Designing a minibinder against CbpM

A phenylalanine at the end of a target helix, flanked by acidic residues, is the landmark of this site on the chaperone modulatory protein CbpM from Rhodobacterales. The binder is a helical protein of 75 residues. All structures and binding outcomes described here are computed, and none is measured.

Target sequence, possibly one domain of the protein: MTVLYSETQLVRTIDRLTESQLTTFIQAEIITPVQTDSGPAFREIDVARLNLLCELSDEFDLNEDALGMIMSLVDQLHSARRDLRNIVTALKRENTDVQRRIASALLHKHDN

Starting binder: MSLSPEEELRIARRLILVALFQYRRVARDPERRERGRPAQKRFLKEALAALKAGDAERARRIAEDQGLRFIEENR

The predicted pose of the binder on its target:
């Protein structure tokens, strides 16, 4: 079951977040709401993203471009970790010989 | 053997994140947060500007220097 938060719930849940900041992050496309019959809603992962955004904004006076770059880097890291987990899961389903060939290919060095 | 520009950018991006998240762990201590905040702010501004300019070598150097500074402050 996916938990969704309204804009009001986000502002209440995240102490540092104001409605003005949330609007700014949405307009800059750093946070993308899910459209529902009741209006825009936000996933639990968006709560974690907003906590990080507010922390960085408060601590370092970063503008929207910098915050967007950081969130893009974080998203790229999460995507790479997910791909690695999927590869490992697929390897567990292969026989031993196939697993060795795939593991050897993944460990191939790029030092030439 | 040199890395391709794409590989250099990928490494620089990861080192920047490592430095950011290592600082965040230490910054839970208020004294260390206050002491390290000016350098961390300068690091982020310079590293992100280098990434925006496509200067992967400069971005990587900035992130490596920040990592060394972080280690010294937390030994």
């Amino acid at each position: 079951m996916t938990v969704l938060y309204s804009e009001t719930q986000l502002v209440r849940t995240i102490d540092r977040l104001t409605e003005s900041q949330l609007t700014t992050f949405i307009q800059a496309e750093i946070i993308t709401p899910v459209q529902t019959d009741s209006g825009p809603a936000f996933r639990e992962i968006d709560v974690a993203r907003l906590n990080l955004l507010c922390e960085l904004s408060d601590e370092f006076d970063l503008n929207e471009d910098a915050l967007g770059m950081i969130m893009s880097l974080v998203d790229q890291l999460h995507s790479a970790r997910r791909d690695l987990r999927n590869i490992v899961t697929a390897l567990k389903r292969e026989n031993t010989d196939v697993q060795r060939r795939i593991a050897s290919a993944l460990l191939h060095k790029h030092d030439n | 053997m040199s890395l391709s520009p794409e590989e250099e950018l990928r490494i620089a991006r990861r080192l920047i994140l490592v430095a950011l998240f290592q600082y965040r762990r230490v910054a839970r201590d208020p004294e260390r947060r206050e002491r390290g905040r000016p350098a961390q702010k300068r690091f982020l501004k310079e590293a992100l500007a280098a990434l925006k300019a496509g200067d992967a070598e400069r971005a990587r150097r900035i992130a490596e220097d920040q990592g060394l500074r972080f280690i010294e402050e937390n030994r």

The phenylalanine is the target's Phe60, and in the starting model it meets binder residues Tyr23, Arg37, Gln40, Lys41 and Leu44. Nearby, the binder's first two helices lie against a nonpolar stretch of the target running from Ala66 to Leu77. Every candidate is made by changing the running best, initially the starting binder, and is compared with it.

1. What happens with histidine in place of Arg13 and tyrosine in place of Leu17, both in the first helix? Result: The candidate scores below the running best and is set aside. Arg13 rests against the target's Leu73, and Leu17 against the target's Leu73, Val74 and Leu77. The candidate has no reliable pose, so its contacts are unknown. A large ring with a polar tip may fit this leucine-rich patch poorly, but either change could be responsible.

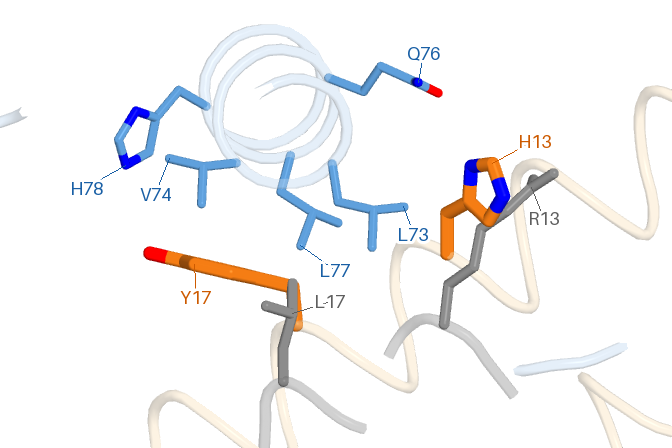
Tyrosine in place of Leu17 and histidine in place of Arg13 near the target's Leu73, Val74 and Leu77, with old side chains gray, new ones orange and target residues blue. Dashes in these pictures mark polar contacts in a single prediction; the discussion ignores those that don't recur across predictions.

2. How does glutamine in place of Arg33, in the second helix, fare? Result: Predicted binding is weaker, and the arginine stays. Arg33 only grazes the target's Glu59, yet without it the model cannot place the binder with confidence. So light a contact hardly explains the loss, though a positive charge near this acidic part of the target may help even at a distance.

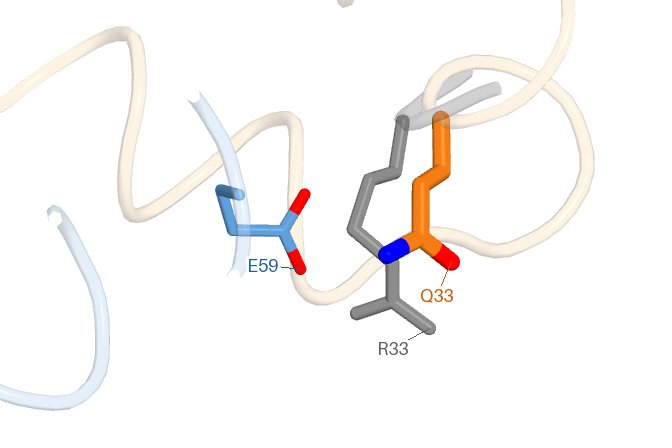
Glutamine in place of Arg33, laid onto the earlier design's pose, with the target's Glu59.

3. What does serine in place of Leu20, in the first helix, do? Result: The candidate is expected to be a weaker binder and is dropped. Leu20 lies against the target's Leu56, and no dependable pose emerges with serine. A short, polar side chain probably leaves that nonpolar surface uncovered.

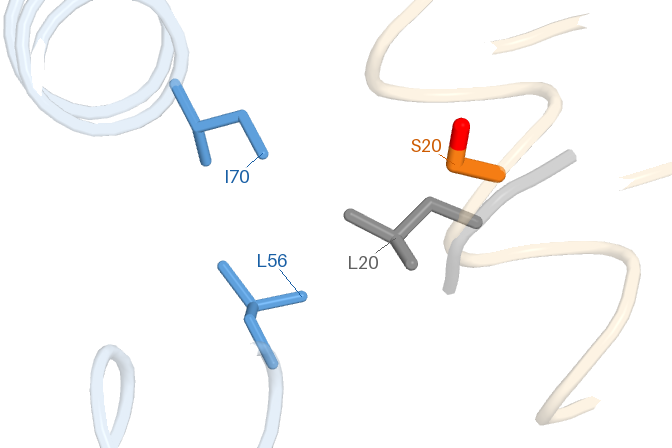
Serine in place of Leu20, with the target's Leu56 and Ile70.

4. What follows from glutamine in place of Arg13 and histidine in place of Lys45? Result: This pair is predicted to improve binding and becomes the running best. The pose shifts, with Gln13 touching the target's Leu73 as arginine did. In the second helix, Lys45 had no consistent partner, whereas His45 hydrogen-bonds to the backbone of the target's Phe60 and sits against the target's Leu62. Histidine offers both a polar nitrogen and a flat face, a plausible match for this spot, although its effect is not tested alone.

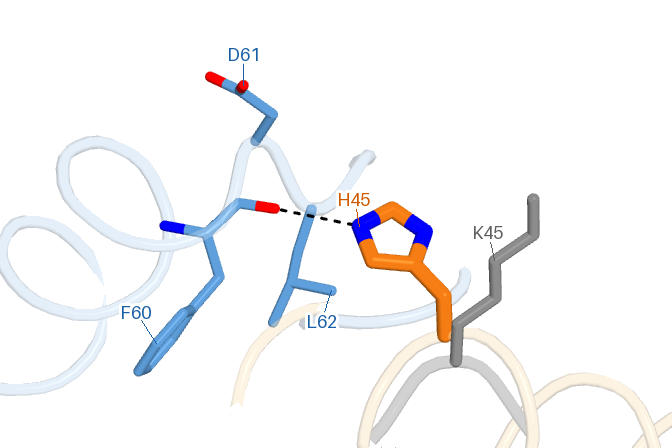
Histidine in place of Lys45, with the target's Phe60, Asp61 and Leu62.

5. How does the design respond to glutamate in place of Leu20 and arginine in place of Lys41? Result: It is predicted to bind far worse, and neither change is kept. In the running best, Leu20 brushes the target's Leu56 and Ile70, while Lys41 lies along the target's Phe60 and Asp61, forming a salt bridge with the latter. The candidate's pose is too uncertain to read. Arginine preserves the charge at its position, so suspicion falls more on putting an acid against nonpolar residues, which would agree with the serine result.

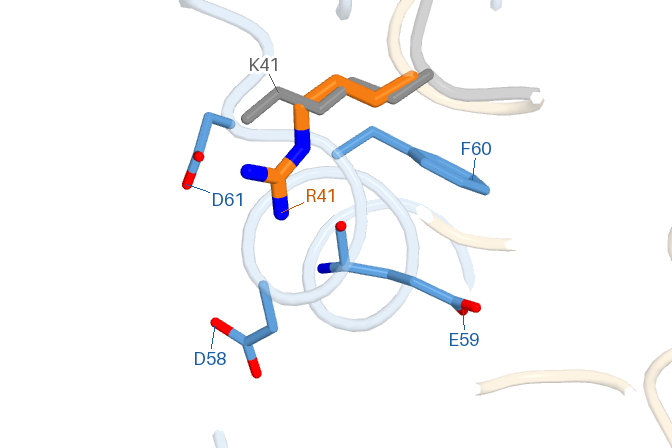
Arginine in place of Lys41, laid onto the earlier design's pose, with the target's Asp58, Glu59, Phe60 and Asp61.

6. What about histidine in place of Tyr23 and tryptophan in place of Leu51? Result: The candidate scores below the running best, which stands. His23 keeps the tyrosine's hydrogen bond to the target's Glu59 and its contact with the target's Phe60, and also leans on Glu59. Trp51 reaches the target's Leu73 as well as Met69, which leucine already touched. Elsewhere, the binder's Phe21 loses the target's Val74. The bulky tryptophan may disturb the fit, but the contacts do not settle the cause.

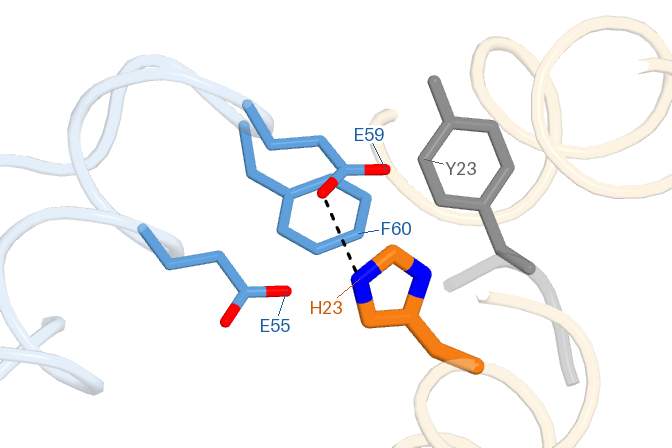
Histidine in place of Tyr23, with the target's Glu55, Glu59 and Phe60.

7. What is the effect of methionine in place of Gln40, in the second helix? Result: Predicted binding is stronger, and the change is carried forward. Both side chains lie against the target's Phe60, and the binder's Leu20 now settles back onto the target's Leu56. With only one change, the credit belongs to methionine. Its flexible, nonpolar chain probably suits an aromatic ring better than glutamine's amide does.

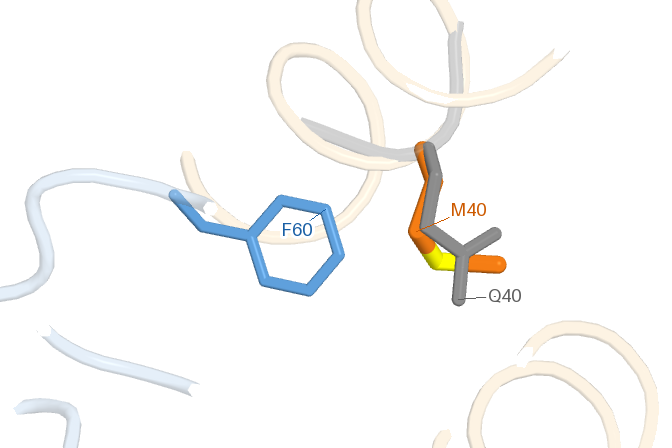
Methionine in place of Gln40, with the target's Phe60.

8. How do valine in place of Gln13 and lysine in place of Arg37 compare? Result: Together they are predicted to impair binding and are discarded. Val13 still touches the target's Leu73. Lys37, in the second helix, stays against the target's Glu59 and Phe60 but lacks arginine's salt bridge to Glu59. Arginine's longer reach and broad charged tip may matter here, though valine could share the blame.

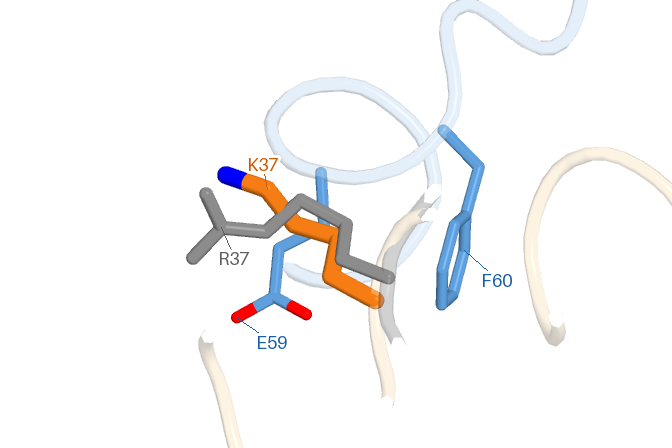
Lysine in place of Arg37, with the target's Glu59 and Phe60.

9. What comes of arginine in place of Gln22 and proline in place of Arg75, the last residue? Result: The candidate is expected to be a stronger binder, and both changes join the running best. Neither position has a lasting contact with the target, before or after. The pose shifts, bringing the binder's Arg14 against the target's Leu77. Any benefit seems indirect, and the contacts offer no clear explanation.

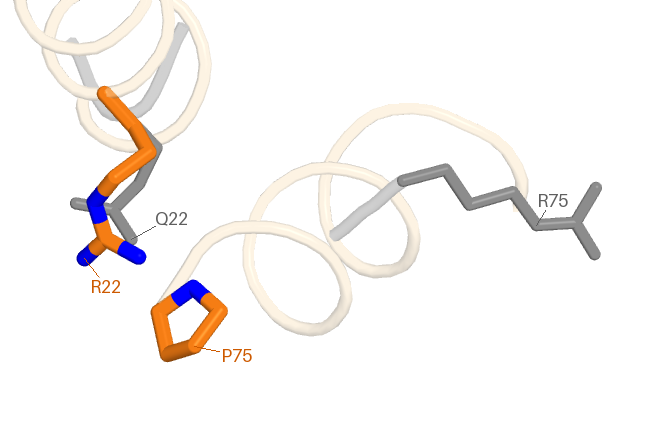
Arginine in place of Gln22 and proline in place of Arg75, with no target residue close enough to draw.

10. What happens with glutamate in place of Tyr23 and phenylalanine in place of Leu48? Result: Predicted binding is much weaker, so the running best is unchanged. Tyr23 hydrogen-bonds to the target's Glu59 and rests on Glu59 and Phe60, and Glu23 does none of this. Phe48, in the second helix, meets the target's Ala66, Met69 and Ile70 just as leucine did. As the pose shifts, the binder's Arg33 and Arg37 gain salt bridges and its Leu17 trades the target's Val74 for Ile70, while its Arg14 and Arg24 lose nonpolar contacts. Swapping a ring for an acid beside an acidic target residue is the likelier cause, and the new salt bridges evidently do not compensate.

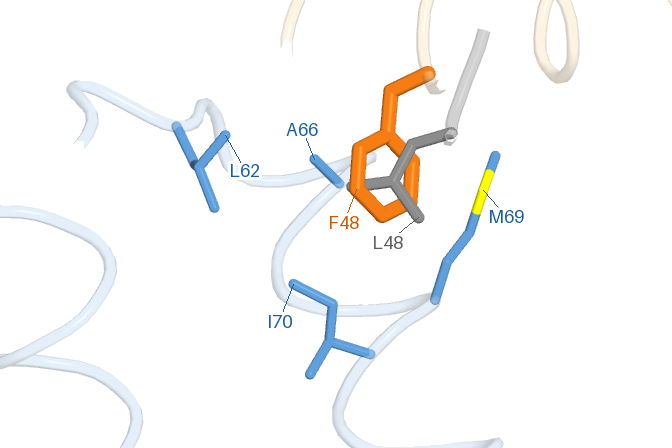
Phenylalanine in place of Leu48, with the target's Leu62, Ala66, Met69 and Ile70.

11. How does the first helix take serine in place of Glu8, arginine in place of Ile11, arginine in place of Gln13 and leucine in place of Ile16? Result: The candidate scores above the running best, and all these changes are kept. Positions 8 and 11 stay clear of the target. The restored Arg13 rests on the target's Leu73 as glutamine did, and Leu16 just reaches that residue, where isoleucine had no regular contact. The pose shifts, and the binder's Arg14 leaves the target's Leu77. A more positive binder may suit this acidic target, but no single change can be credited.

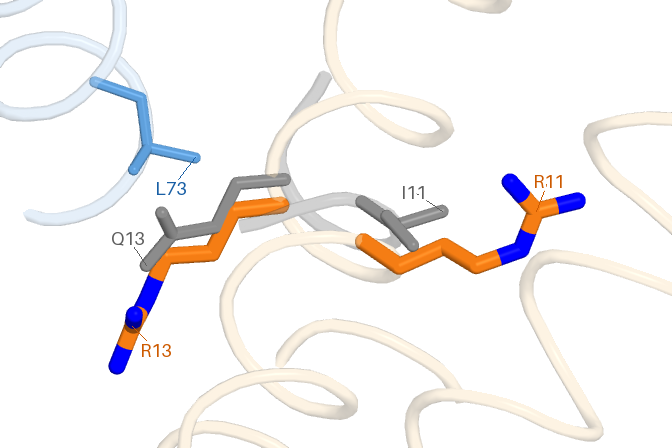
Arginine in place of both Gln13 and Ile11, with the target's Leu73.

12. What follows from threonine in place of Arg14, alanine in place of Arg42, arginine in place of Glu57 and glutamate in place of the binder's Asp65? Result: Predicted binding is about the same, and the changes are not adopted. These positions are spread over all three helices, and none holds a steady contact with the target in either design. They appear tolerant, at least in this combination.

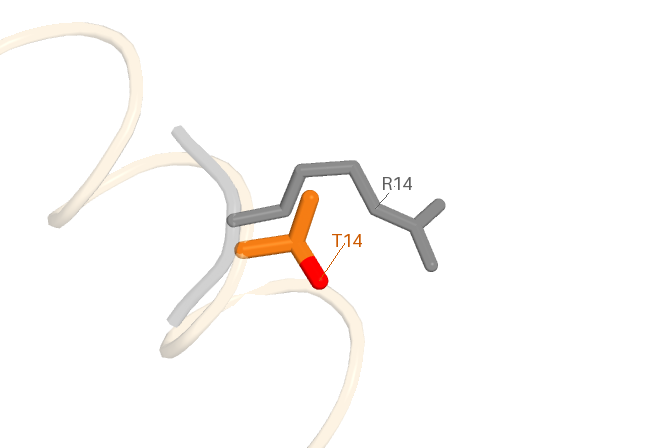
Threonine in place of Arg14, with no target residue near enough to be shown.

13. What do alanine in place of Leu17 and methionine in place of Arg24 do in the first helix? Result: The candidate is predicted to bind worse and is left behind. Ala17 scarcely reaches the target's Leu73 and Leu77, which leucine covered. Met24 touches the target's Glu55 but loses arginine's salt bridge to it, along with the contact to the target's Leu52. The binder's Leu16 and Phe21 close in on the target's Leu73 and Leu77, respectively, apparently without making up the difference. Either loss could account for the outcome.

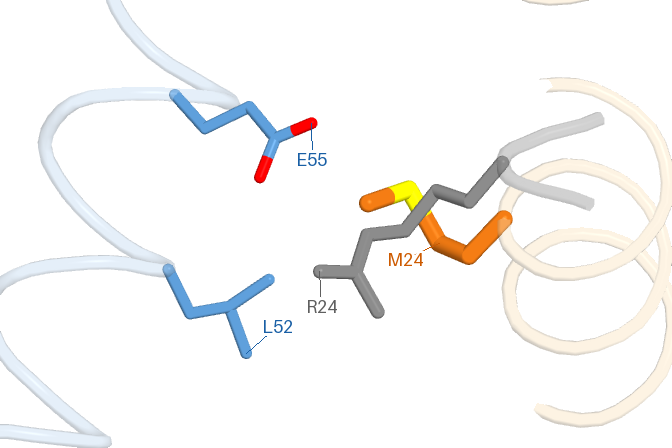
Methionine in place of Arg24, with the target's Leu52 and Glu55.

14. What about alanine in place of Leu16, arginine in place of Leu17, histidine in place of Tyr23 and arginine in place of Lys41? Result: The candidate scores far below the running best and is dropped. The original leucines face the target's patch around Leu73, while Tyr23 and Lys41 lie against the target's Phe60. No trustworthy pose shows what their replacements do. A charge at position 17, facing the target's Leu73 and Leu77, is a plausible cause, though the changes cannot be separated.

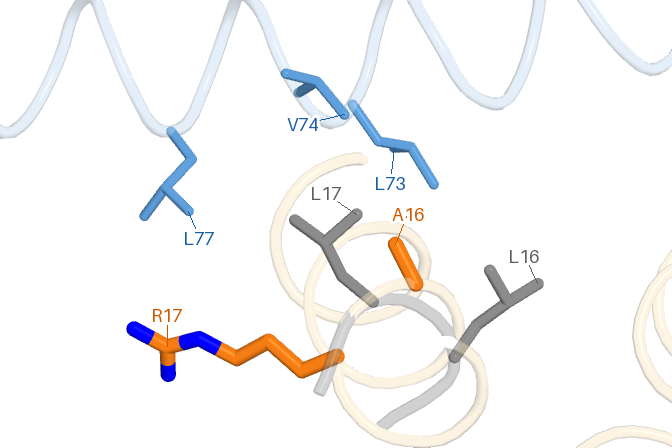
Arginine in place of Leu17 and alanine in place of Leu16, laid onto the earlier design's pose, with the target's Leu73, Val74 and Leu77.

15. How do glutamate in place of Arg37 and tyrosine in place of His45 fare in the second helix? Result: The candidate is expected to be a weaker binder, so both earlier residues remain. Glu37 still lies against the target's Glu59 and Phe60, but now brings a negative charge close to Glu59. Tyr45 keeps the contact with the target's Leu62, while its hydrogen bond moves from the backbone of the target's Phe60 to that of Asp61. Repulsion is the simplest reading, though tyrosine may contribute.

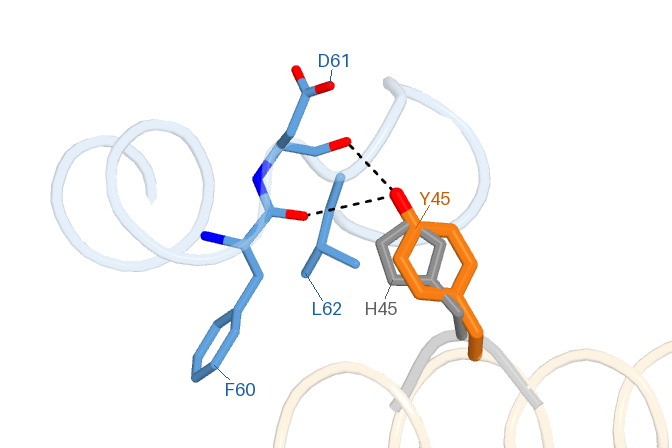
Tyrosine in place of His45, with the target's Phe60, Asp61 and Leu62.

16. What is the effect of phenylalanine in place of Leu16, arginine in place of Lys41, glutamate in place of Leu44 and methionine in place of Leu48? Result: These changes are predicted to impair binding greatly, and none is kept. In the running best, Leu16 skims the target's Leu73, Lys41 and Leu44 press on the target's Phe60, and Leu48 covers the target's Ala66, Met69 and Ile70. The candidate cannot be placed reliably. An acid against the Phe60 ring looks especially unfavorable. Arginine at position 41 also appears only in candidates that score far lower, but never alone, so its role remains open.

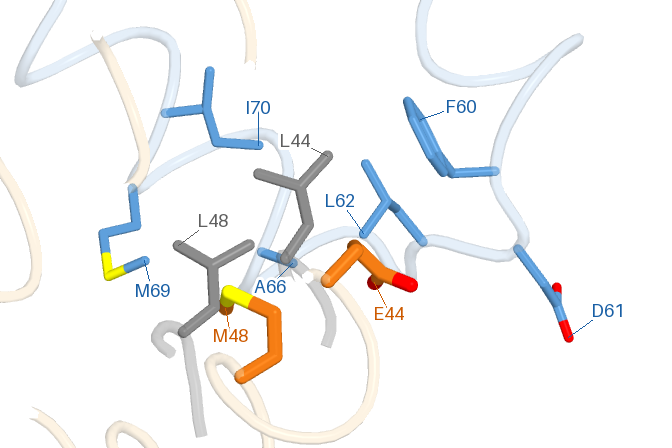
Methionine in place of Leu48 and glutamate in place of Leu44, with the target's Phe60, Asp61, Leu62, Ala66, Met69 and Ile70.

The best design overall is candidate 11. It scores far above the starting binder, and its interface is modelled with confidence. It carries Ser8, Arg11, Leu16, Arg22, Met40, His45 and Pro75, with position 13 back at its original arginine.

Final binder: MSLSPEESLRRARRLLLVALFRYRRVARDPERRERGRPAMKRFLHEALAALKAGDAERARRIAEDQGLRFIEENP

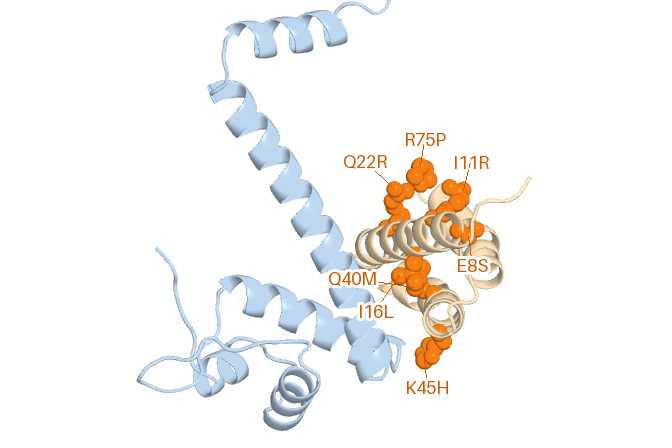
The whole final complex, with the target pale blue, the binder pale orange and side chains that differ from the start as orange spheres.

What does this target want from a binder? The predictions favor surrounding the target's Phe60 with nonpolar surface, supplied by the binder's Tyr23, Met40 and Leu44 and the long stems of Arg37 and Lys41. Methionine at position 40 is the one gain traced to a single change. His45 adds a hydrogen bond to the target's backbone beside the ring.

Along the target's helices, the predictions favor leucine at binder positions 17, 20 and 48, facing the target's Leu73 and Leu77, its Leu56, and its Ala66, Met69 and Ile70, respectively. The binder's Phe21 covers the target's Val74. At the acidic edges, they favor positive charges and hydrogen-bond donors: the binder's Arg24 for the target's Glu55, and Tyr23, Arg33 and Arg37 for the target's Glu59. In the final model the binder's Lys52 also pairs with the target's Asp65.

The predictions argue against shrinking or charging the interface leucines, placing acids near the target's Glu59 or Phe60, and removing the arginines that face its acidic residues. Larger rings at binder positions 17, 48 and 51 also appear only in lower-scoring candidates. Most of these cautions come from combined changes, and the firmest are those tested alone: keep Leu20 and Arg33.